# Substitutions in a nanobody against an anti-sigma factor antagonist

The target is an anti-sigma factor antagonist from Colwelliaceae.

Target sequence: MLNEIYNLNNDVVIKLFEDLDADAVKAMKADLASYAELSSDIVIDLKDVDFIDSSGIGAIVFLYKRMVAKGKLVAVVGLNEQPKELFKMLMLDKTIHCFDSLEHYVTTAGMLKAV

Starting nanobody, numbered sequentially along its chain: EVQLVESGGGLVQPGGSLTLSCAASGFTFNYLLSAWYRQAPGKKRELVAGILNSGSTWYMDSVKGRFTISRDNAKNSVYLQMNSLRAEDTAVYYCAREKIDYDEGDGYQHWGQGTLVTVSS

None of these binders has been made or assayed, and every structure and binding effect is a prediction.

## Step 1: G107E

Relative to the starting design, which is the first incumbent, G107E makes the nanobody a poorer predicted binder. In the binder's CDR3, G107 forms a backbone hydrogen bond to target S55. The glutamate variant cannot be placed reliably on the target, so its contacts are unknown. A backbone held this close may leave little room for a side chain, and glycine stays.

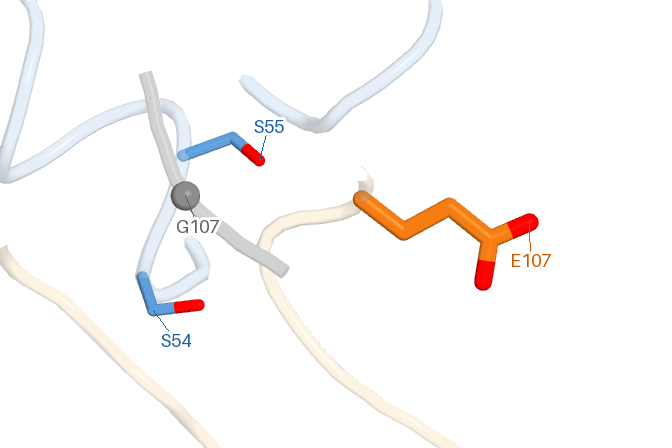
G107E, laid onto the earlier pose near target S54 and S55, with the old side chain in gray, the new one in orange and target residues in blue. Throughout, dashed lines are the polar contacts of just the one model drawn; the description keeps to bonds found in a majority of the models.

## Step 2: L52M

The calculations indicate that L52M is roughly neutral toward complex formation. The CDR2 leucine rests against target M89, whereas methionine meets neighboring L90. Binder I100 also gains contact with target L90, while binder E98 loses a hydrogen bond to target S54. One hydrophobic contact seems to stand in for another, and the incumbent is retained.

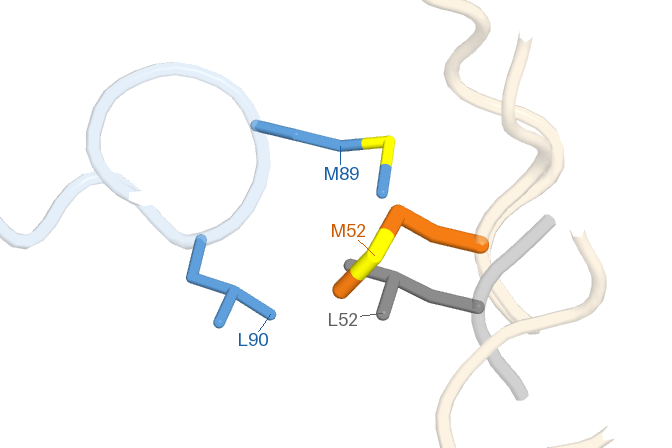
L52M beside target M89 and L90.

## Step 3: L33R

If L33R is made, the incumbent is expected to remain the better binder. L33, in the binder's CDR1, lies against target M89, and the arginine variant yields no trustworthy model of the complex. A charged group is plausibly ill suited to this nonpolar contact, which offers little to replace the water it would shed. Leucine is kept.

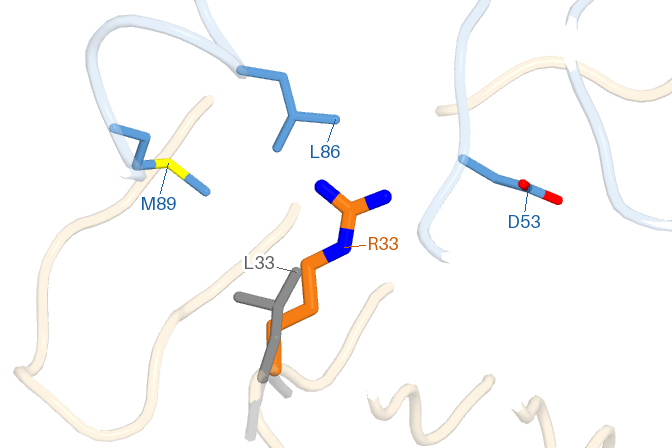
L33R with target D53, L86 and M89.

## Step 4: E98A

With E98A, predicted affinity for the target rises. The CDR3 glutamate presses against target S54 and hydrogen-bonds to its side chain and backbone, whereas alanine only grazes it. Binder Q109 now settles against S54 and bonds to its backbone, giving up a bond to target S55, and binder framework residue W111 gains contact with target F51.

The glutamate may cost more in crowding or desolvation than its hydrogen bonds repay. E98A is carried forward.

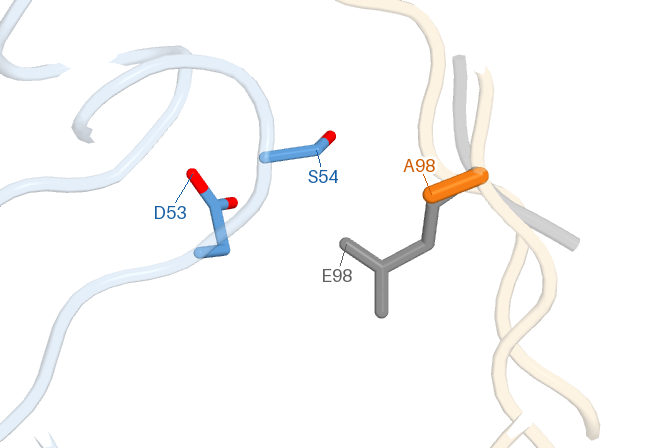
E98A near target D53 and S54.

## Step 5: Q109D

Carrying Q109D, the modelled complex appears more stable than that of the incumbent. Like the glutamine it replaces in CDR3, aspartate lies against target S54 and hydrogen-bonds to its backbone and side chain. It also meets target D53, bringing like charges together, and binder D106 loses a hydrogen bond to target S55.

A short carboxylate is a good acceptor for backbone amides and serine hydroxyls, which may outweigh the repulsion. The incumbent now carries E98A and Q109D.

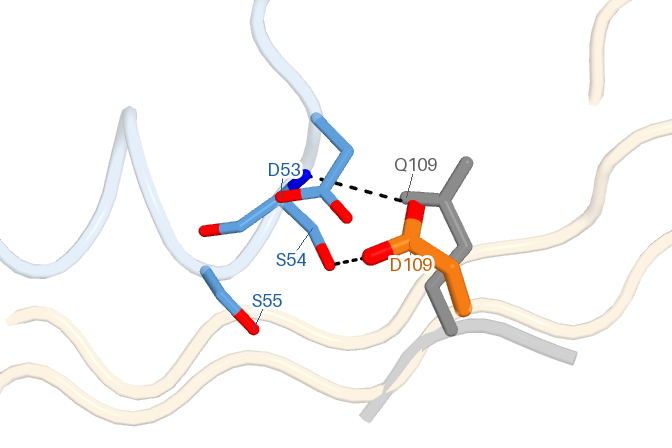
Q109D with target D53, S54 and S55.

## Step 6: E104R

Relative to the incumbent, E104R gives an approximately equivalent predicted binder. Both glutamate and arginine at this CDR3 position merely brush target F62. Such indifference to a charge reversal suggests a side chain that faces mostly solvent. The substitution is not adopted.

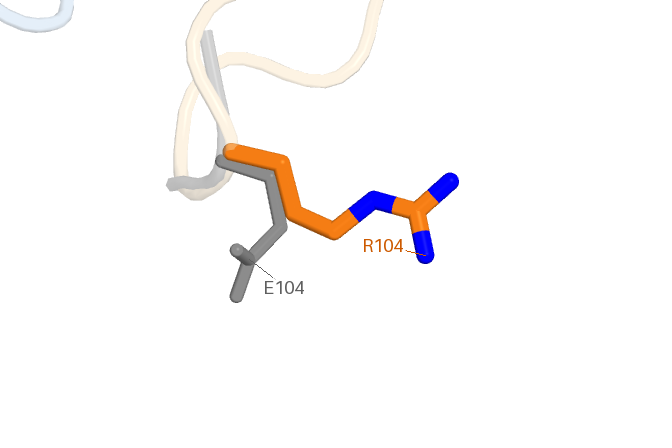
E104R, with no target residue close enough to be drawn.

## Step 7: Y108P

The calculations indicate that Y108P strongly disfavors complex formation. In the incumbent, the backbone of this CDR3 tyrosine hydrogen-bonds to target S54. With proline, no dependable binding arrangement emerges. Proline lacks an amide hydrogen and restricts backbone rotation, so it may be incompatible with the shape the loop takes here. Tyrosine stays.

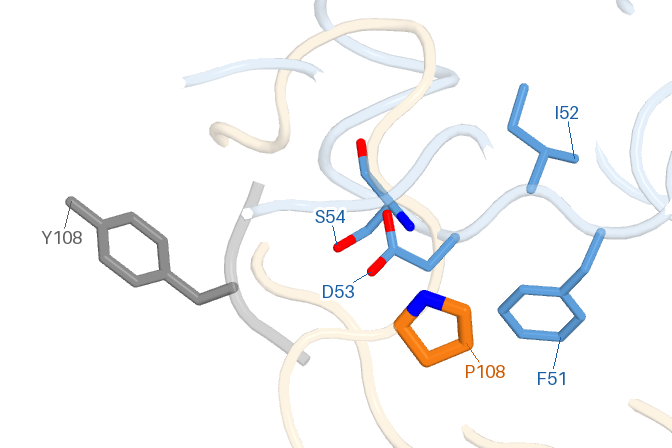
Y108P, laid onto the earlier pose, with target F51, I52, D53 and S54.

## Step 8: A98G

If A98G is made, the incumbent is predicted to be outperformed by a wide margin. Alanine and glycine both make only marginal contact with target S54, so the direct contacts do not explain the gain. Farther along the binder's CDR3, E104 recovers a backbone hydrogen bond to target K29 that the starting design also has.

The progression from glutamate through alanine to glycine suggests that less bulk, perhaps with more backbone freedom, lets the loop seat better. The design with G98 and D109 becomes the incumbent.

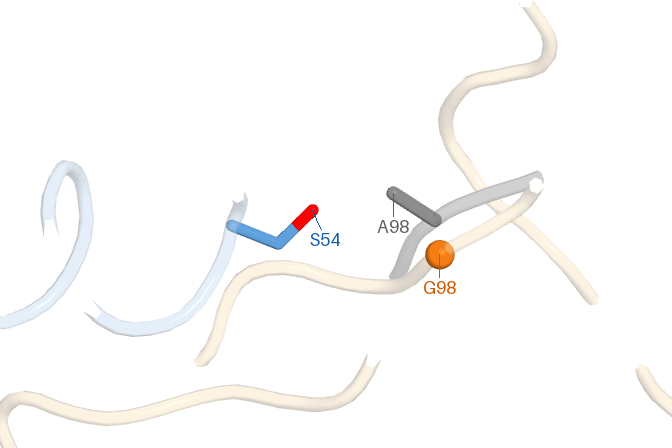
A98G beside target S54.

## Step 9: G107I

With G107I, computed affinity falls sharply. The CDR3 glycine still holds its backbone hydrogen bond to target S55 in the incumbent, but the placement of the isoleucine variant is too uncertain to interpret. A charged and a hydrophobic replacement both fare badly here, which points to a need for glycine's small size or unusual backbone angles. G107 is retained.

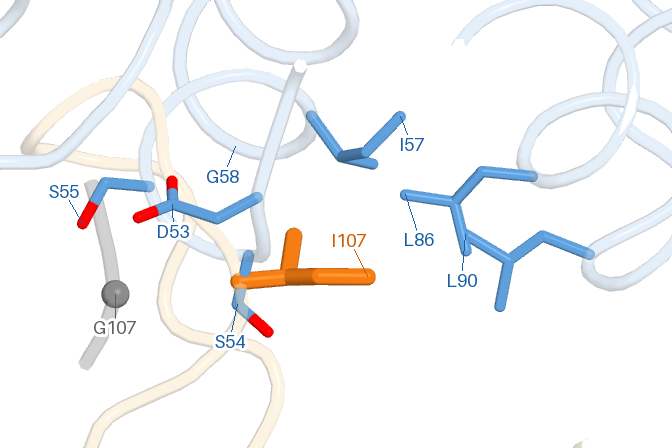
G107I, laid onto the earlier pose, among target residues including S54, S55, I57 and G58.

## Step 10: Y108P

Carrying Y108P, this time alongside G98, the complex is predicted to be far less stable than that of the incumbent. Binder Y108 now only skims target S54 and S55, yet proline again leaves the binding mode unresolved. Because the penalty persists without the earlier hydrogen bond to lose, distortion of CDR3 is the likelier cause, although loss of the aromatic ring may contribute. The incumbent stands.

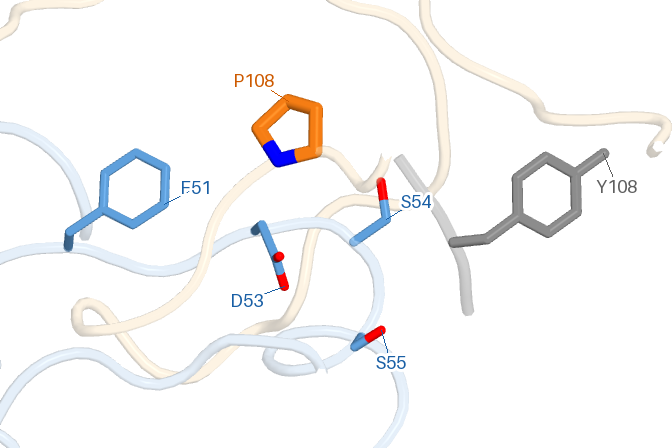
Y108P, laid onto the earlier pose, with target F51, D53, S54 and S55.

## Step 11: D109S

Relative to the incumbent, D109S makes the nanobody a much poorer predicted binder. Serine keeps the contact with target D53 and removes the repulsion, but it gives up the aspartate's packing and hydrogen bonds with target S54. Binder D103 also loses its backbone hydrogen bond to target R66.

Glutamine and aspartate both engage S54 from this CDR3 position, whereas serine is probably too short. That engagement appears to matter more than the nearby like charge, and D109 stays.

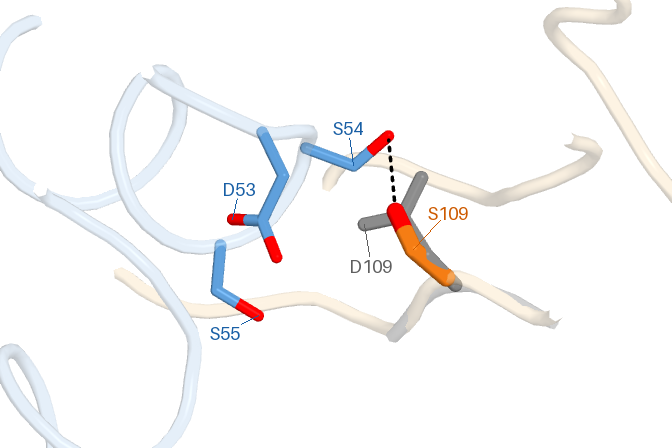
D109S with target D53, S54 and S55.

## Step 12: D106H

By calculation, D106H disfavors complex formation. The CDR3 aspartate forms a salt bridge with target K29, while histidine makes only glancing contacts with target S54, S55, G58 and A59. The backbone bond from binder E104 to K29 also disappears, although binder D109 gains one to the backbone of S55. A largely neutral imidazole is presumably a poor substitute for a carboxylate opposite lysine. Aspartate is kept.

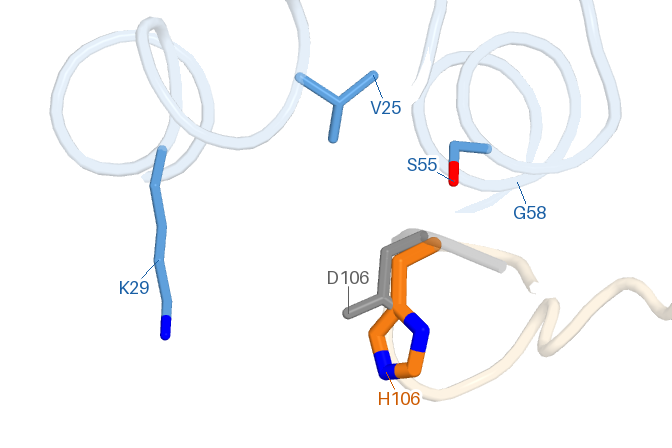
D106H with target V25, K29, S55 and G58.

## Step 13: L52V

If L52V is made, the incumbent is expected to keep its advantage as a binder. The CDR2 leucine now sits at the fringe of target M89 and L90, and valine lies more closely against M89. Binder L33 gains contact with target L86, and binder W58 gains a hydrogen bond to target E85. However, binder L47 leaves E85, and the salt bridge from binder D106 to target K29 breaks.

Since methionine is tolerated in step 2, the shorter, β-branched valine may make its contact only by shifting the binder at a cost elsewhere. Leucine remains.

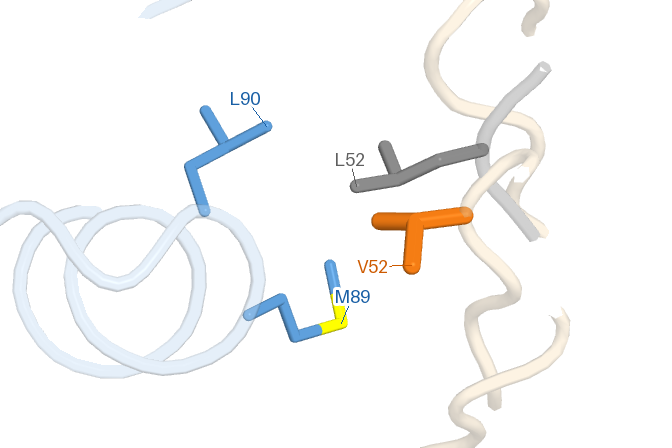
L52V beside target M89 and L90.

## Step 14: G105N

With G105N, predicted affinity drops steeply. This CDR3 glycine lies in light contact with target V25, L32, S55, G58, A59 and F62. Asparagine rests against F62, and binder Y102 gains a backbone hydrogen bond to target K65. In exchange, the binder loses the backbone bonds from D103 to target R66 and from E104 to target K29, along with the salt bridge from D106 to K29. The added side chain probably lifts the loop off a closely fitting surface, and the substitution is set aside.

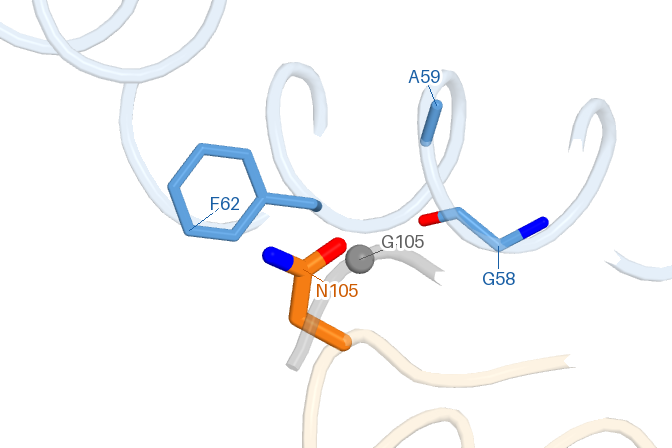
G105N with target G58, A59 and F62.

## Step 15: G105Y

Carrying G105Y, the modelled complex appears much less stable than that of the incumbent. Tyrosine trades glycine's scattered light contacts for packing against target F62 and K65, and binder E104 again loses its backbone bond to target K29. Neither a small amide nor an aromatic ring seems to make up for the close approach that glycine allows. G105 stays.

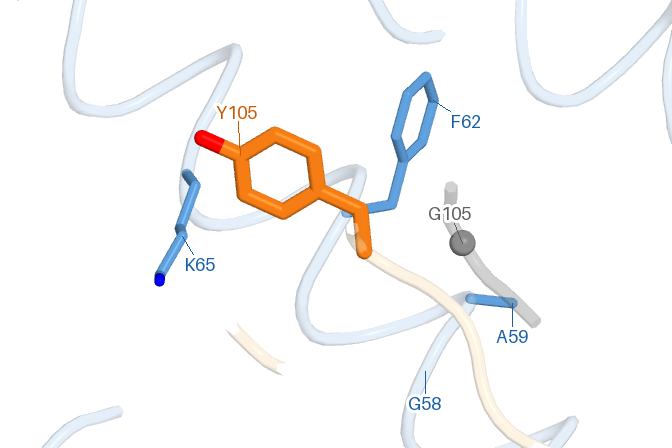
G105Y with target G58, A59, F62 and K65.

## Step 16: E104I

Relative to the incumbent, E104I leaves predicted binding about the same. The backbone hydrogen bond at this CDR3 position switches from target K29 to target R66, and binder D103 loses its links to target K65 and R66. Target E85 gains a hydrogen bond from binder W58 but loses contact with binder L47.

These changes apparently balance. As with arginine, the identity of the side chain seems to count for little, and the incumbent is unchanged.

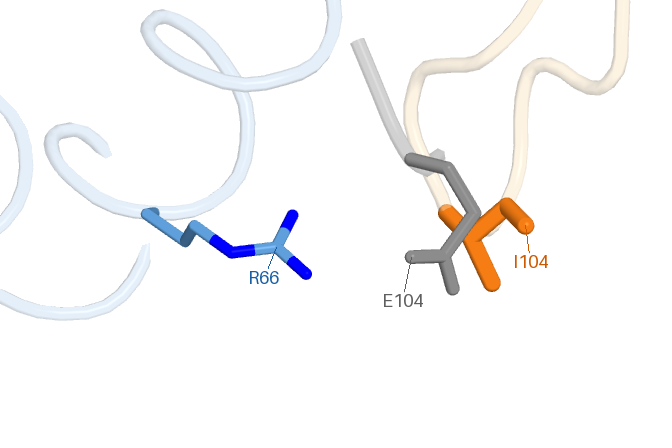
E104I near target R66, with the old binder laid onto the new pose.

## Step 17: Y102I

The calculations indicate that Y102I heavily disfavors complex formation. Both residues at this CDR3 position lie against target V61. Elsewhere, binder K44 and L52 gain packing with target D50 and M89, respectively. The binder loses the hydrogen bond from Y37 to target Q82, the contact of L47 with target E85 and the salt bridge from D103 to target K65.

The L47 and D103 losses also occur in step 16 without a net penalty, so the contacts explain the result only in part. The broad aromatic ring may support a binder orientation that isoleucine cannot. Tyrosine is retained.

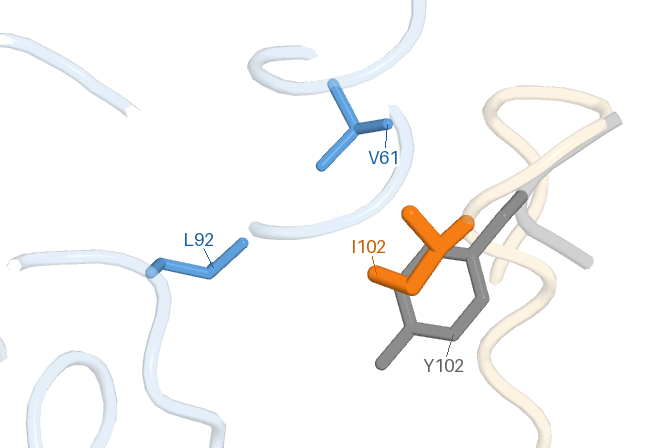
Y102I near target V61 and L92, with the old binder laid onto the new pose.

## The resulting design and what the target favors

The best design is the incumbent from step 8, which differs from the start by E98G and Q109D. It is predicted to bind far better than the starting nanobody, although its interface is modelled with only moderate confidence.

Final sequence: EVQLVESGGGLVQPGGSLTLSCAASGFTFNYLLSAWYRQAPGKKRELVAGILNSGSTWYMDSVKGRFTISRDNAKNSVYLQMNSLRAEDTAVYYCARGKIDYDEGDGYDHWGQGTLVTVSS

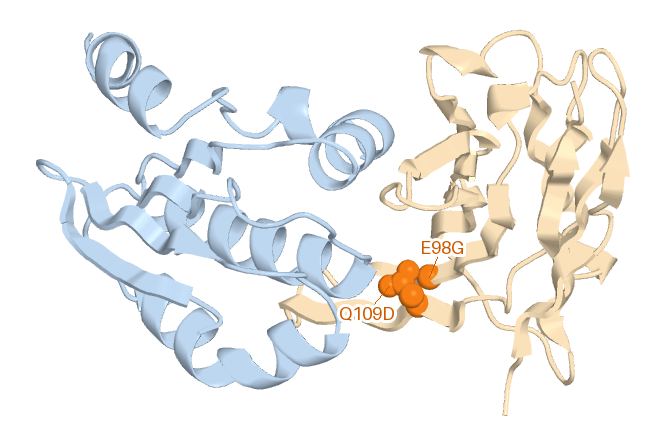
The whole final complex, with the target in pale blue, the binder in pale orange and the changes from the start, E98G and Q109D, as orange spheres.

The predictions favor a CDR3 that lies close against the target. They prefer glycine at binder positions 98, 105 and 107, aspartate at 109 to hydrogen-bond with target S54, aspartate at 106 to pair with target K29, and tyrosine over isoleucine at 102, against target V61. Binder position 104 accepts acidic, basic and hydrophobic side chains alike.

Near target M89 and L90, the predictions favor nonpolar partners, with leucine at binder position 33 and leucine or methionine at 52. The model also sets binder W58 and I100 on this patch, binder Y37 and W111 against target F51, and binder K44 opposite target D50 and E81, though no step varies these residues.

The changes predicted to weaken binding are added bulk at the CDR3 glycines, proline at 108, arginine at 33, valine at 52 and loss of the carboxylate at 106 or 109. Light contact does not mark a position as free to change, since binder positions 98 and 105 scarcely touch the target yet give some of the largest predicted effects.